The target is a DUF1631 domain-containing protein, of which the sequence studied here may be a single domain. Its binding site lies mainly along a helical stretch, with neighbouring loops and the N-terminus at one side. The binder is an antibody Fv, numbered sequentially along each chain, and its residues are always labelled heavy or light. All structures and binding outcomes described here are computed predictions, and none comes from an experiment.

Target sequence: MITEEEWQKLKVGDVVWLASQEVVEPMRLIISKITEHRFYCGKSCFDKKNYIFFMSLSDAIQAVNFRLKIQIEKIQAQIKSNLNMKE

Starting design: VH: QVQLVQSGAEVKKPGSSVKVSCKASGGSFSSSLWSWVRQAPGQGLEWMGWIVPFYGLTNYAQKFQGRVIITADESSNTAYMELNSLKSEDTAVYYCAKGGDGGGGGSGYGFSMYFDIWGQGTMVTVSS VL: DIVLTQTPLSLPVSLGDQASISCRSSQSLLGLDGDTYLHWYLQKPGQSPKLLIYKASNRFSGVPDRFSGSGSGTDFTLKISRVEAEDLGVYFCSQSLKLLDITFGAGTKLELK

The predicted pose of the binder on its target:
Amino acid sequence: MITEEEWQKLKVGDVVWLASQEVVEPMRLIISKITEHRFYCGKSCFDKKNYIFFMSLSDAIQAVNFRLKIQIEKIQAQIKSNLNMKE
Amino acid sequence: QVQLVQSGAEVKKPGSSVKVSCKASGGSFSSSLWSWVRQAPGQGLEWMGWIVPFYGLTNYAQKFQGRVIITADESSNTAYMELNSLKSEDTAVYYCAKGGDGGGGGSGYGFSMYFDIWGQGTMVTVSS
Amino acid sequence: DIVLTQTPLSLPVSLGDQASISCRSSQSLLGLDGDTYLHWYLQKPGQSPKLLIYKASNRFSGVPDRFSGSGSGTDFTLKISRVEAEDLGVYFCSQSLKLLDITFGAGTKLELK
């Protein structure tokens, strides 16, 4: 996750990697505008509190893949549960 | 570097609840995985669940689902495990442990669930 | 559920002996990433468990080189080349291939003859 120190050093043109729960791969974002609590990438607006960012692609990959592994295990458990259902 | 200090021993009656604390010093609390493992006297180790505060993500072993609540307080770098509806079989030493990331140090974001740092343990005795 | 079976349950030794402990898994512990999710811990009397070996063969920081882990798939071995008094205690294997169903072997007690 982006640190407070890293956040304070962000500037237009910097690259961050989006790894929030909705994504299945890290998204490369180029900062076009920064305000006190948000930054922009083109028309999209991102706020520090509602999104997960990394300065490193490697860290973003690890975070996304960990969440994907958990989802796979939950889906597999549900399939097994369904196969064992009784009338 | 990272040290885990747990709350003191507790004696509880059946049907009550216990809440054990685990304060982490050093490292990055919110981006780490915190797991709870228990050991009944003379017995092996039993995984209970884990939390990753950074993800807001908590998962429990099936055996404890519905009785255990694992939480974290980022302002005090403290993880908690609450076990409800206590039975005599719940008498055990309760450990908190930090998950490792598989060789890149203990602070990565892709957890491999080997436990590299353990707290000292908290004895919980459930007796009538 | 992934079941880990350790043998032997008790291993009497003399100091200086070589010791070998087996852990067998009911399923392959090889992950999609090519890593093997089998780990070894030592619990000395009256202490918390301590990590010895992670991912089958990697010694954790500060673990003496007389400890070595090997194996793949379902069969794993922890070896101690020359047992010292500080090595006595209970050894556990653990699997973390299933992140929501982490399990441990029953333990192997390394004790003096």

In the starting model, heavy Trp50, Tyr55, Phe111 and Met113 gather around target Phe66. Heavy Phe54 and Tyr109 lie toward target Met1, while light Leu99 and Leu100 cover target Ile70 and hydrogen-bond to target Glu73 through their backbones. Each trial modifies the best design so far and is compared with it.

## Trial 1

Heavy Y55Q + light L99S + light L100A weakens predicted binding. Heavy Gln55 keeps the hydrogen bond to the backbone of target Ala63 but leaves target Phe66. Light Ser99 adds a hydrogen bond to target Glu73, yet neither shortened light residue covers target Ile70. The loss of nonpolar packing probably outweighs the polar gain, though the substitutions cannot be judged separately.

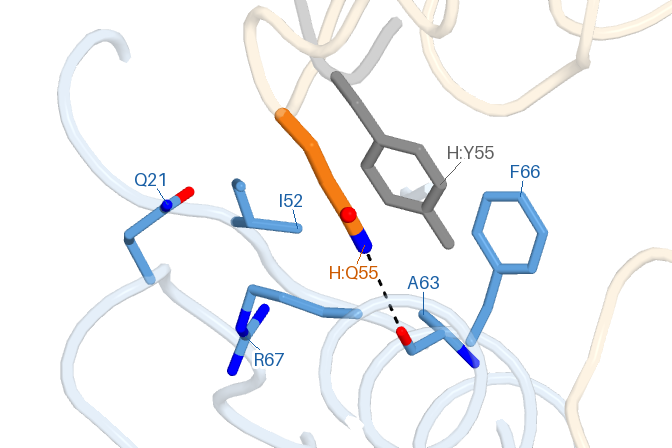
Heavy Y55Q near target Ala63, Phe66 and Arg67, with the old side chain gray, the new one orange and the target's residues blue. Dashes in these pictures mark polar contacts in a single prediction; only those that persist from model to model count as bonds in the text.

## Trial 2

Predicted binding is about the same with heavy N59K + heavy F111L + light K98I. Heavy Lys59 replaces a hydrogen bond to target Lys74 with a close approach of like charges. Heavy Leu111 keeps target Phe66 covered and reaches target Ala63, suggesting that this position does not need a ring. Light Ile98 remains peripheral.

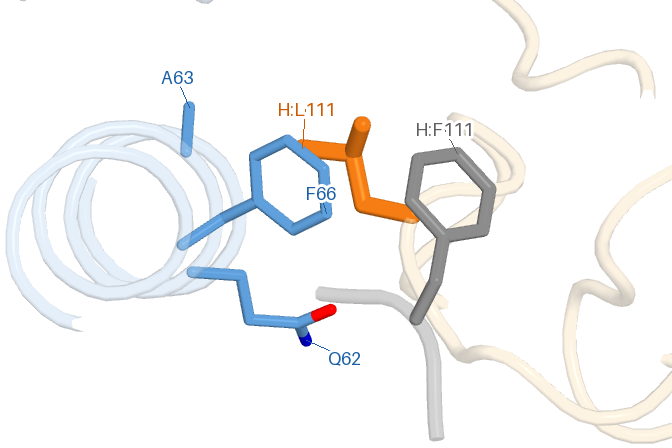
Heavy F111L beside target Gln62, Ala63 and Phe66.

## Trial 3

Heavy T58A + light K98L + light D101T has no clear predicted effect. Heavy position 58 makes no lasting contact before or after, and light Thr101 only grazes target Glu73. Light Leu98 now packs against that glutamate as light Leu99 stops doing so, which may amount to an even exchange.

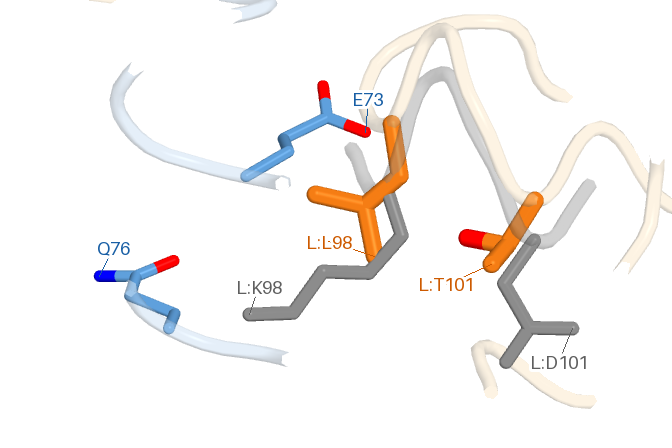
Light K98L + light D101T near target Glu73 and Gln76.

## Trial 4

With heavy F54T + heavy L57I + light L100F, predicted binding is much weaker. No reliable bound arrangement emerges, so only the old contacts offer clues. Heavy Phe54 rested on target Met1 and Ile52, and light Leu100 on target Ile70, Glu73 and Lys74. A rigid phenyl ring may fit the latter spot poorly.

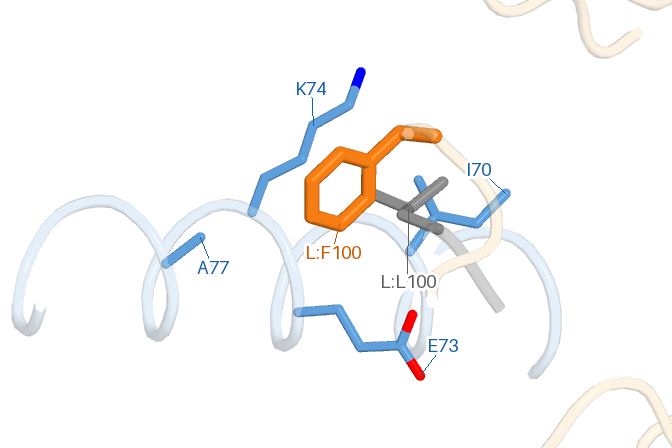
Light L100F with target Ile70, Glu73, Lys74 and Ala77.

## Trial 5

Heavy M113D + light K98L + light L100S leaves predicted binding essentially unchanged. Heavy Asp113 gives up the methionine's contact with target Phe66, and the binder shifts on the target. Light Ser100 loses target Ile70 but keeps its backbone hydrogen bond to target Glu73 and adds another through its hydroxyl, which may compensate.

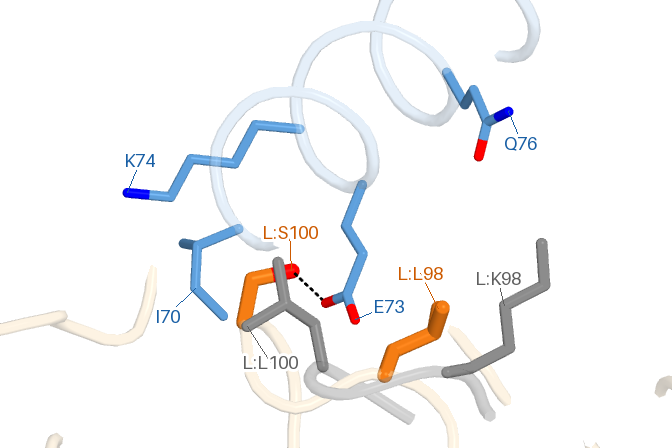
Light L100S + light K98L near target Ile70, Glu73 and Lys74.

## Trial 6

The predicted effect of heavy Y55F + heavy G108A + light Y37F is neutral. Without its hydroxyl, heavy Phe55 cannot hydrogen-bond to target Ala63, but its ring packs against target Ile52, Ala63, Phe66 and Arg67, and its backbone bonds to target Gln21. The other substitutions stay at the margin. Alongside trial 1, this suggests that the ring matters more than the hydroxyl.

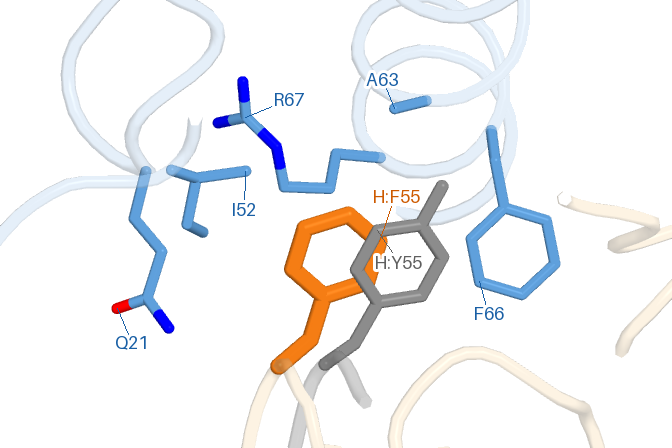
Heavy Y55F among target Gln21, Ile52, Ala63, Phe66 and Arg67.

## Trial 7

Heavy F54L + heavy L57I + heavy S107G makes little difference to predicted binding. Heavy Leu54 reproduces the phenylalanine's packing on target Met1 and Ile52, while heavy Ile57 and Gly107 stay clear of the target. Since heavy L57I is tolerated here, it is unlikely to explain trial 4 alone.

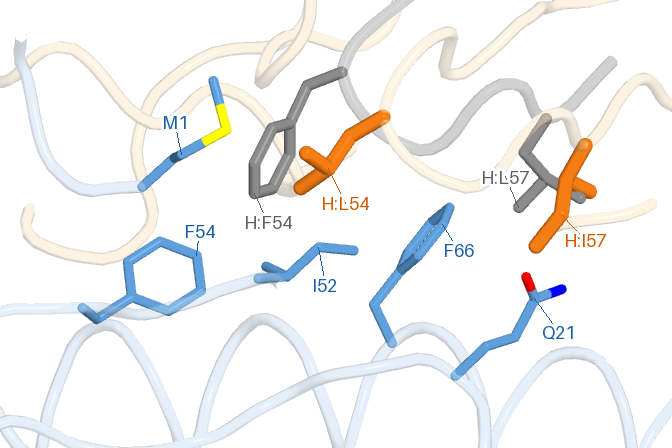
Heavy F54L + heavy L57I near target Met1, Ile52 and Phe66.

## Trial 8

For heavy L57K + heavy Y109M + light L100I, the predicted effect is strongly negative, and the complex cannot be modelled with confidence. Heavy Tyr109 had bonded to the backbone of target Met1 and packed on target Phe54, Asp59 and Ala63. Methionine lacks its hydroxyl, heavy Lys57 brings charge near a site rich in basic residues, and light Ile100 branches close to the backbone. Any of these could contribute.

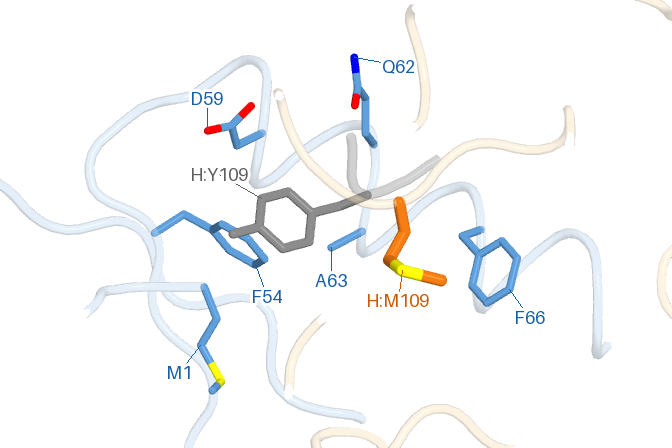
Heavy Y109M with target Met1, Phe54, Asp59 and Ala63.

## Trial 9

Predicted binding holds roughly steady after heavy F54G + heavy G110K + heavy F111I. Heavy Gly54 retains only a trace of contact with target Met1 and Ile52, heavy Lys110 lies against target Gln62, and heavy Ile111 still covers target Phe66. The ring at heavy position 54 thus appears dispensable in this combination.

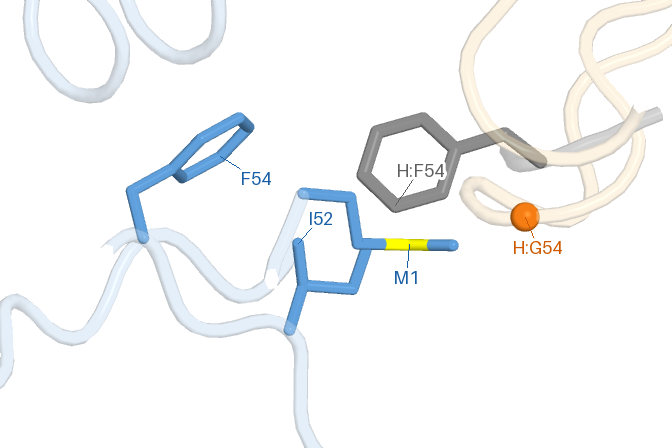
Heavy F54G beside target Met1, Ile52 and Phe54.

## Trial 10

Heavy Y109V + heavy F111M + light L99T is about neutral in its predicted effect. Heavy Val109 keeps packing on target Phe54 and Asp59 but loses the tyrosine's hydrogen bonds. Light Thr99 trades contact with target Phe66 and Ile70 for another hydrogen bond to target Glu73. Heavy Met111 and Leu33 both meet target Phe66, and heavy Ser31 bonds to target Met1, perhaps offsetting the losses.

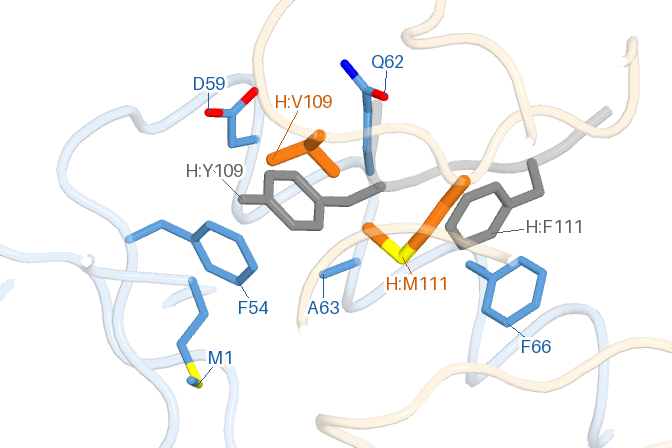
Heavy Y109V + heavy F111M near target Phe54, Asp59, Ala63 and Phe66.

## Trial 11

Predicted binding is weaker with heavy N59F + heavy Y109I + light L99F. Heavy Phe59 swaps a hydrogen bond to target Lys74 for packing on that residue and target Ile70. Light Phe99 has the same partners as the leucine, whereas heavy Ile109 keeps only target Phe54. Lost contacts with no replacement near target Met1 may contribute, as may the added bulk around target Ile70.

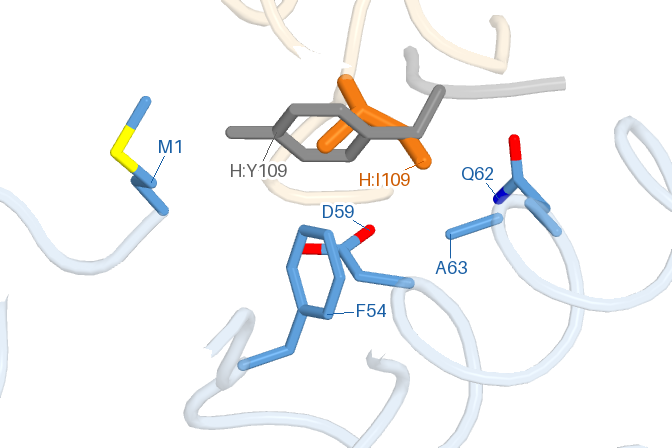
Heavy Y109I with target Met1, Phe54, Asp59 and Ala63.

## Trial 12

Heavy V52S + heavy F54R + heavy Y109N produces no appreciable change in predicted binding. The binder repositions, with heavy Ser52 and Asn109 out of contact and heavy Arg54 lying along target Met1 and Ile52. Heavy Ser31 and Tyr55 also move against target Met1. Even the extensive contacts of heavy Tyr109 therefore seem replaceable when neighbours adjust.

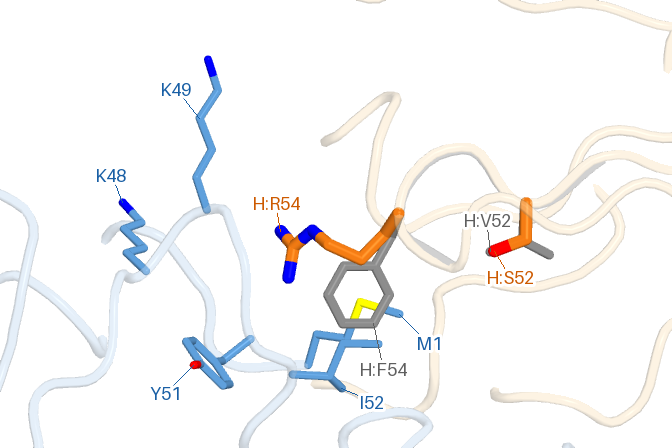
Heavy F54R + heavy V52S near target Met1 and Ile52, with the old binder laid onto the new pose.

## Trial 13

Heavy Y109V + light L97R + light L100R greatly weakens predicted binding and yields no dependable model of the complex. Heavy Y109V was tolerated in trial 10, so suspicion falls on the arginines. Although both positions are near the acidic target Glu73, light Leu100 also lay against target Ile70 and Lys74, where a long, positively charged side chain may be unwelcome.

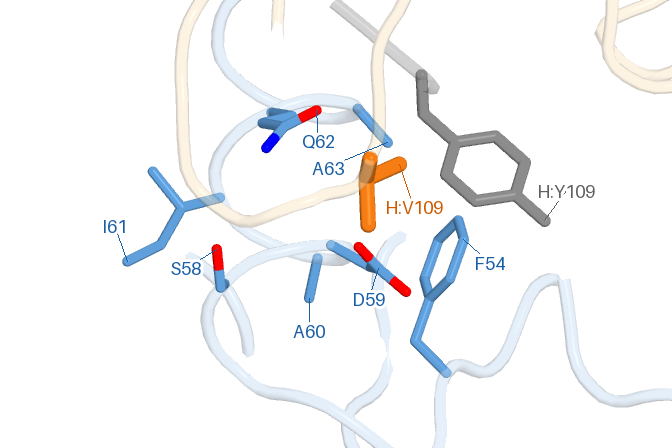
Heavy Y109V near target Phe54, Asp59, Gln62 and Ala63, with the variant laid onto the earlier design's pose.

## Trial 14

With heavy V52P + heavy F111W + light L100S, predicted binding stays about level. Heavy Pro52 makes no lasting contact, while the larger heavy Trp111 spans target Gln62, Ala63 and Phe66. As in trial 5, light Ser100 hydrogen-bonds to target Glu73 through both backbone and hydroxyl, apparently an acceptable alternative to leucine's packing.

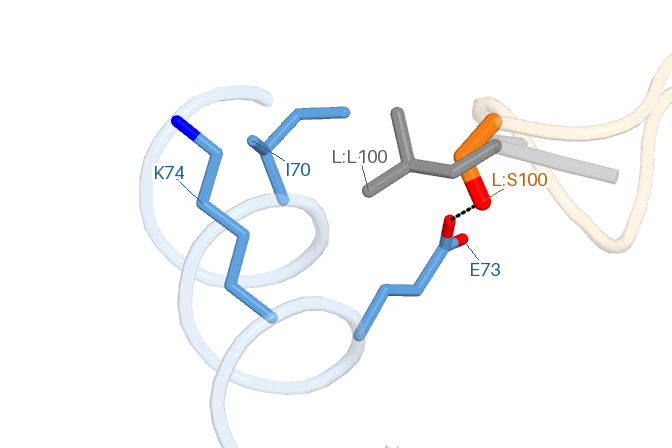
Light L100S beside target Ile70, Glu73 and Lys74.

## Trial 15

Heavy S31D + heavy L33I + heavy L57F strengthens predicted binding. Where heavy Leu57 only brushed target Phe66, the phenylalanine packs against target Gln21, Arg67 and Ile70, plausibly because a flat ring suits both an arginine and a nonpolar neighbour. Heavy Ile33 and Val52 now meet target Phe66, and heavy Tyr55 leaves it while gaining hydrogen bonds to target Ala19 and Gln21. Heavy Asp31 just reaches target Met1. No substitution can be credited alone, and all three are carried forward in the best design so far.

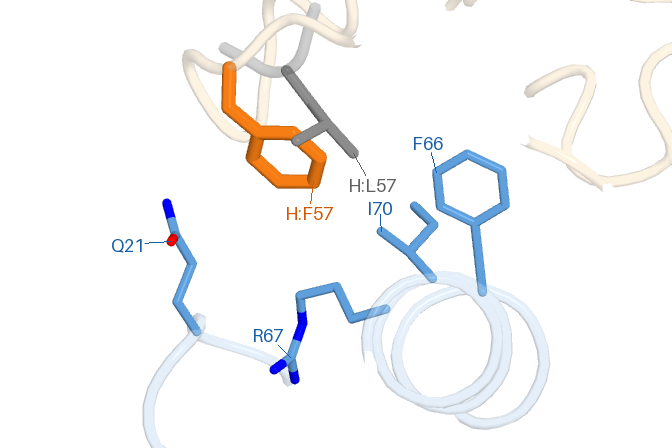
Heavy L57F among target Gln21, Phe66, Arg67 and Ile70.

## Trial 16

The predicted effect of heavy F29S + heavy T58A + light L97T is positive. Direct contacts do not explain it, since neither heavy position engages the target and light Thr97, like the leucine, only skims target Glu73. Elsewhere, heavy Asp31 bonds to the backbone of target Met1 and heavy Phe54 reaches target Phe54 and Ala63, while heavy Asn59 releases target Lys74. An indirect adjustment of the loops is possible. These substitutions are also carried forward.

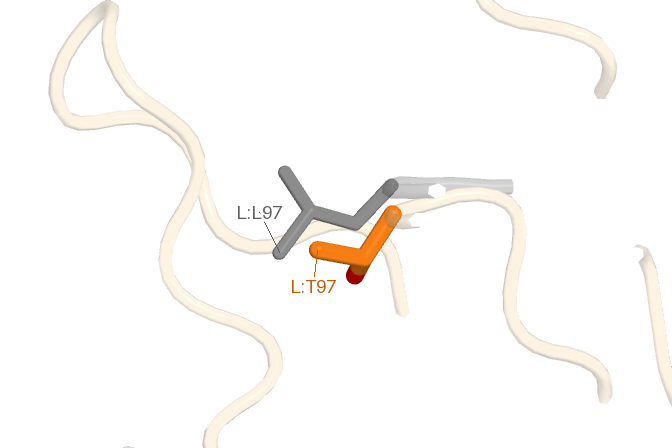
Light L97T, with no target residue close enough to be drawn.

## Trial 17

Predicted binding is much weaker with heavy Y55R + heavy M113A + light L99I, and no credible bound structure is obtained. Heavy Tyr55 had sat among target Gln21, Ile52, Ala63 and Arg67, where an arginine could face repulsion. Light Ile99 may also fail to match the leucine's fit against target Phe66, Lys69 and Ile70. Heavy Met113 had little contact left to lose.

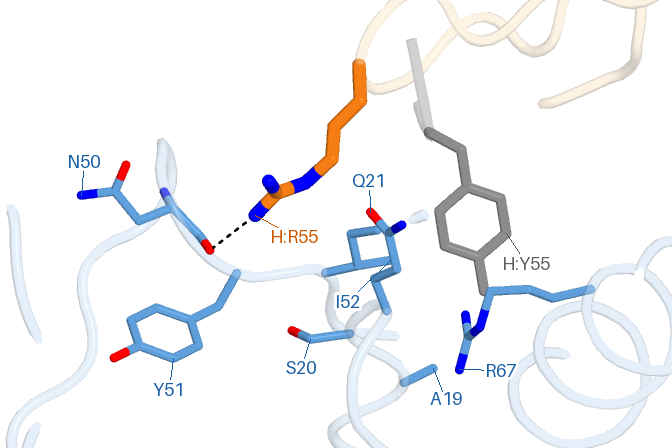
Heavy Y55R near target Ala19, Gln21, Ile52 and Arg67.

## The resulting design

The best design overall comes from trial 16 and carries heavy F29S + S31D + L33I + L57F + T58A, together with light L97T. Its predicted binding is much stronger than that of the starting design, although confidence in the modelled interface is only moderate.

Final design: VH: QVQLVQSGAEVKKPGSSVKVSCKASGGSSSDSIWSWVRQAPGQGLEWMGWIVPFYGFANYAQKFQGRVIITADESSNTAYMELNSLKSEDTAVYYCAKGGDGGGGGSGYGFSMYFDIWGQGTMVTVSS VL: DIVLTQTPLSLPVSLGDQASISCRSSQSLLGLDGDTYLHWYLQKPGQSPKLLIYKASNRFSGVPDRFSGSGSGTDFTLKISRVEAEDLGVYFCSQSTKLLDITFGAGTKLELK

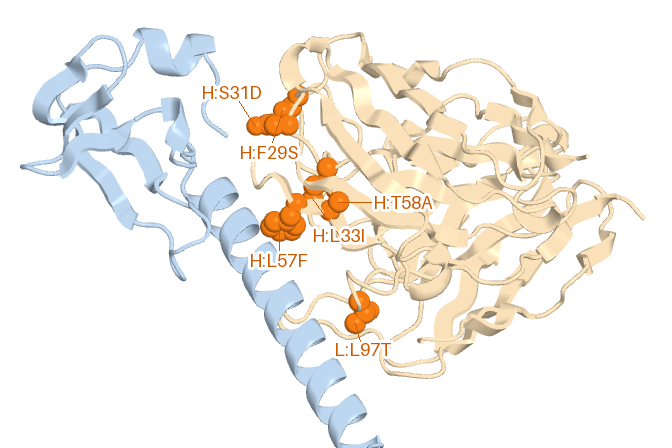
The whole final complex, with the target pale blue, the binder pale orange and the side chains that differ from the start as orange spheres.

The predictions favor nonpolar cover over target Phe66 and Ile70, supplied by heavy Ile33, Trp50, Val52, Phe57 and Phe111 and light Leu99 and Leu100. Heavy position 111 accepts varied hydrophobic side chains, while aromatic rings appear to suit heavy positions 55 and 57 beside target Arg67. Around this core, heavy Asp31 and Tyr109 hydrogen-bond to target Met1, light Asp33 forms a salt bridge with target Lys69, and the backbones of light positions 99 and 100 bond to target Glu73. Heavy positions 54 and 109 can vary in some combinations.

Leucine is the favored choice at light positions 99 and 100, with threonine at 99 or serine at 100 tolerated. The predictions argue against phenylalanine or isoleucine at either position, against shrinking both together, and against positive charge at heavy positions 55 and 57 or light position 100. Because every substitution was tested alongside others, these preferences remain inferences.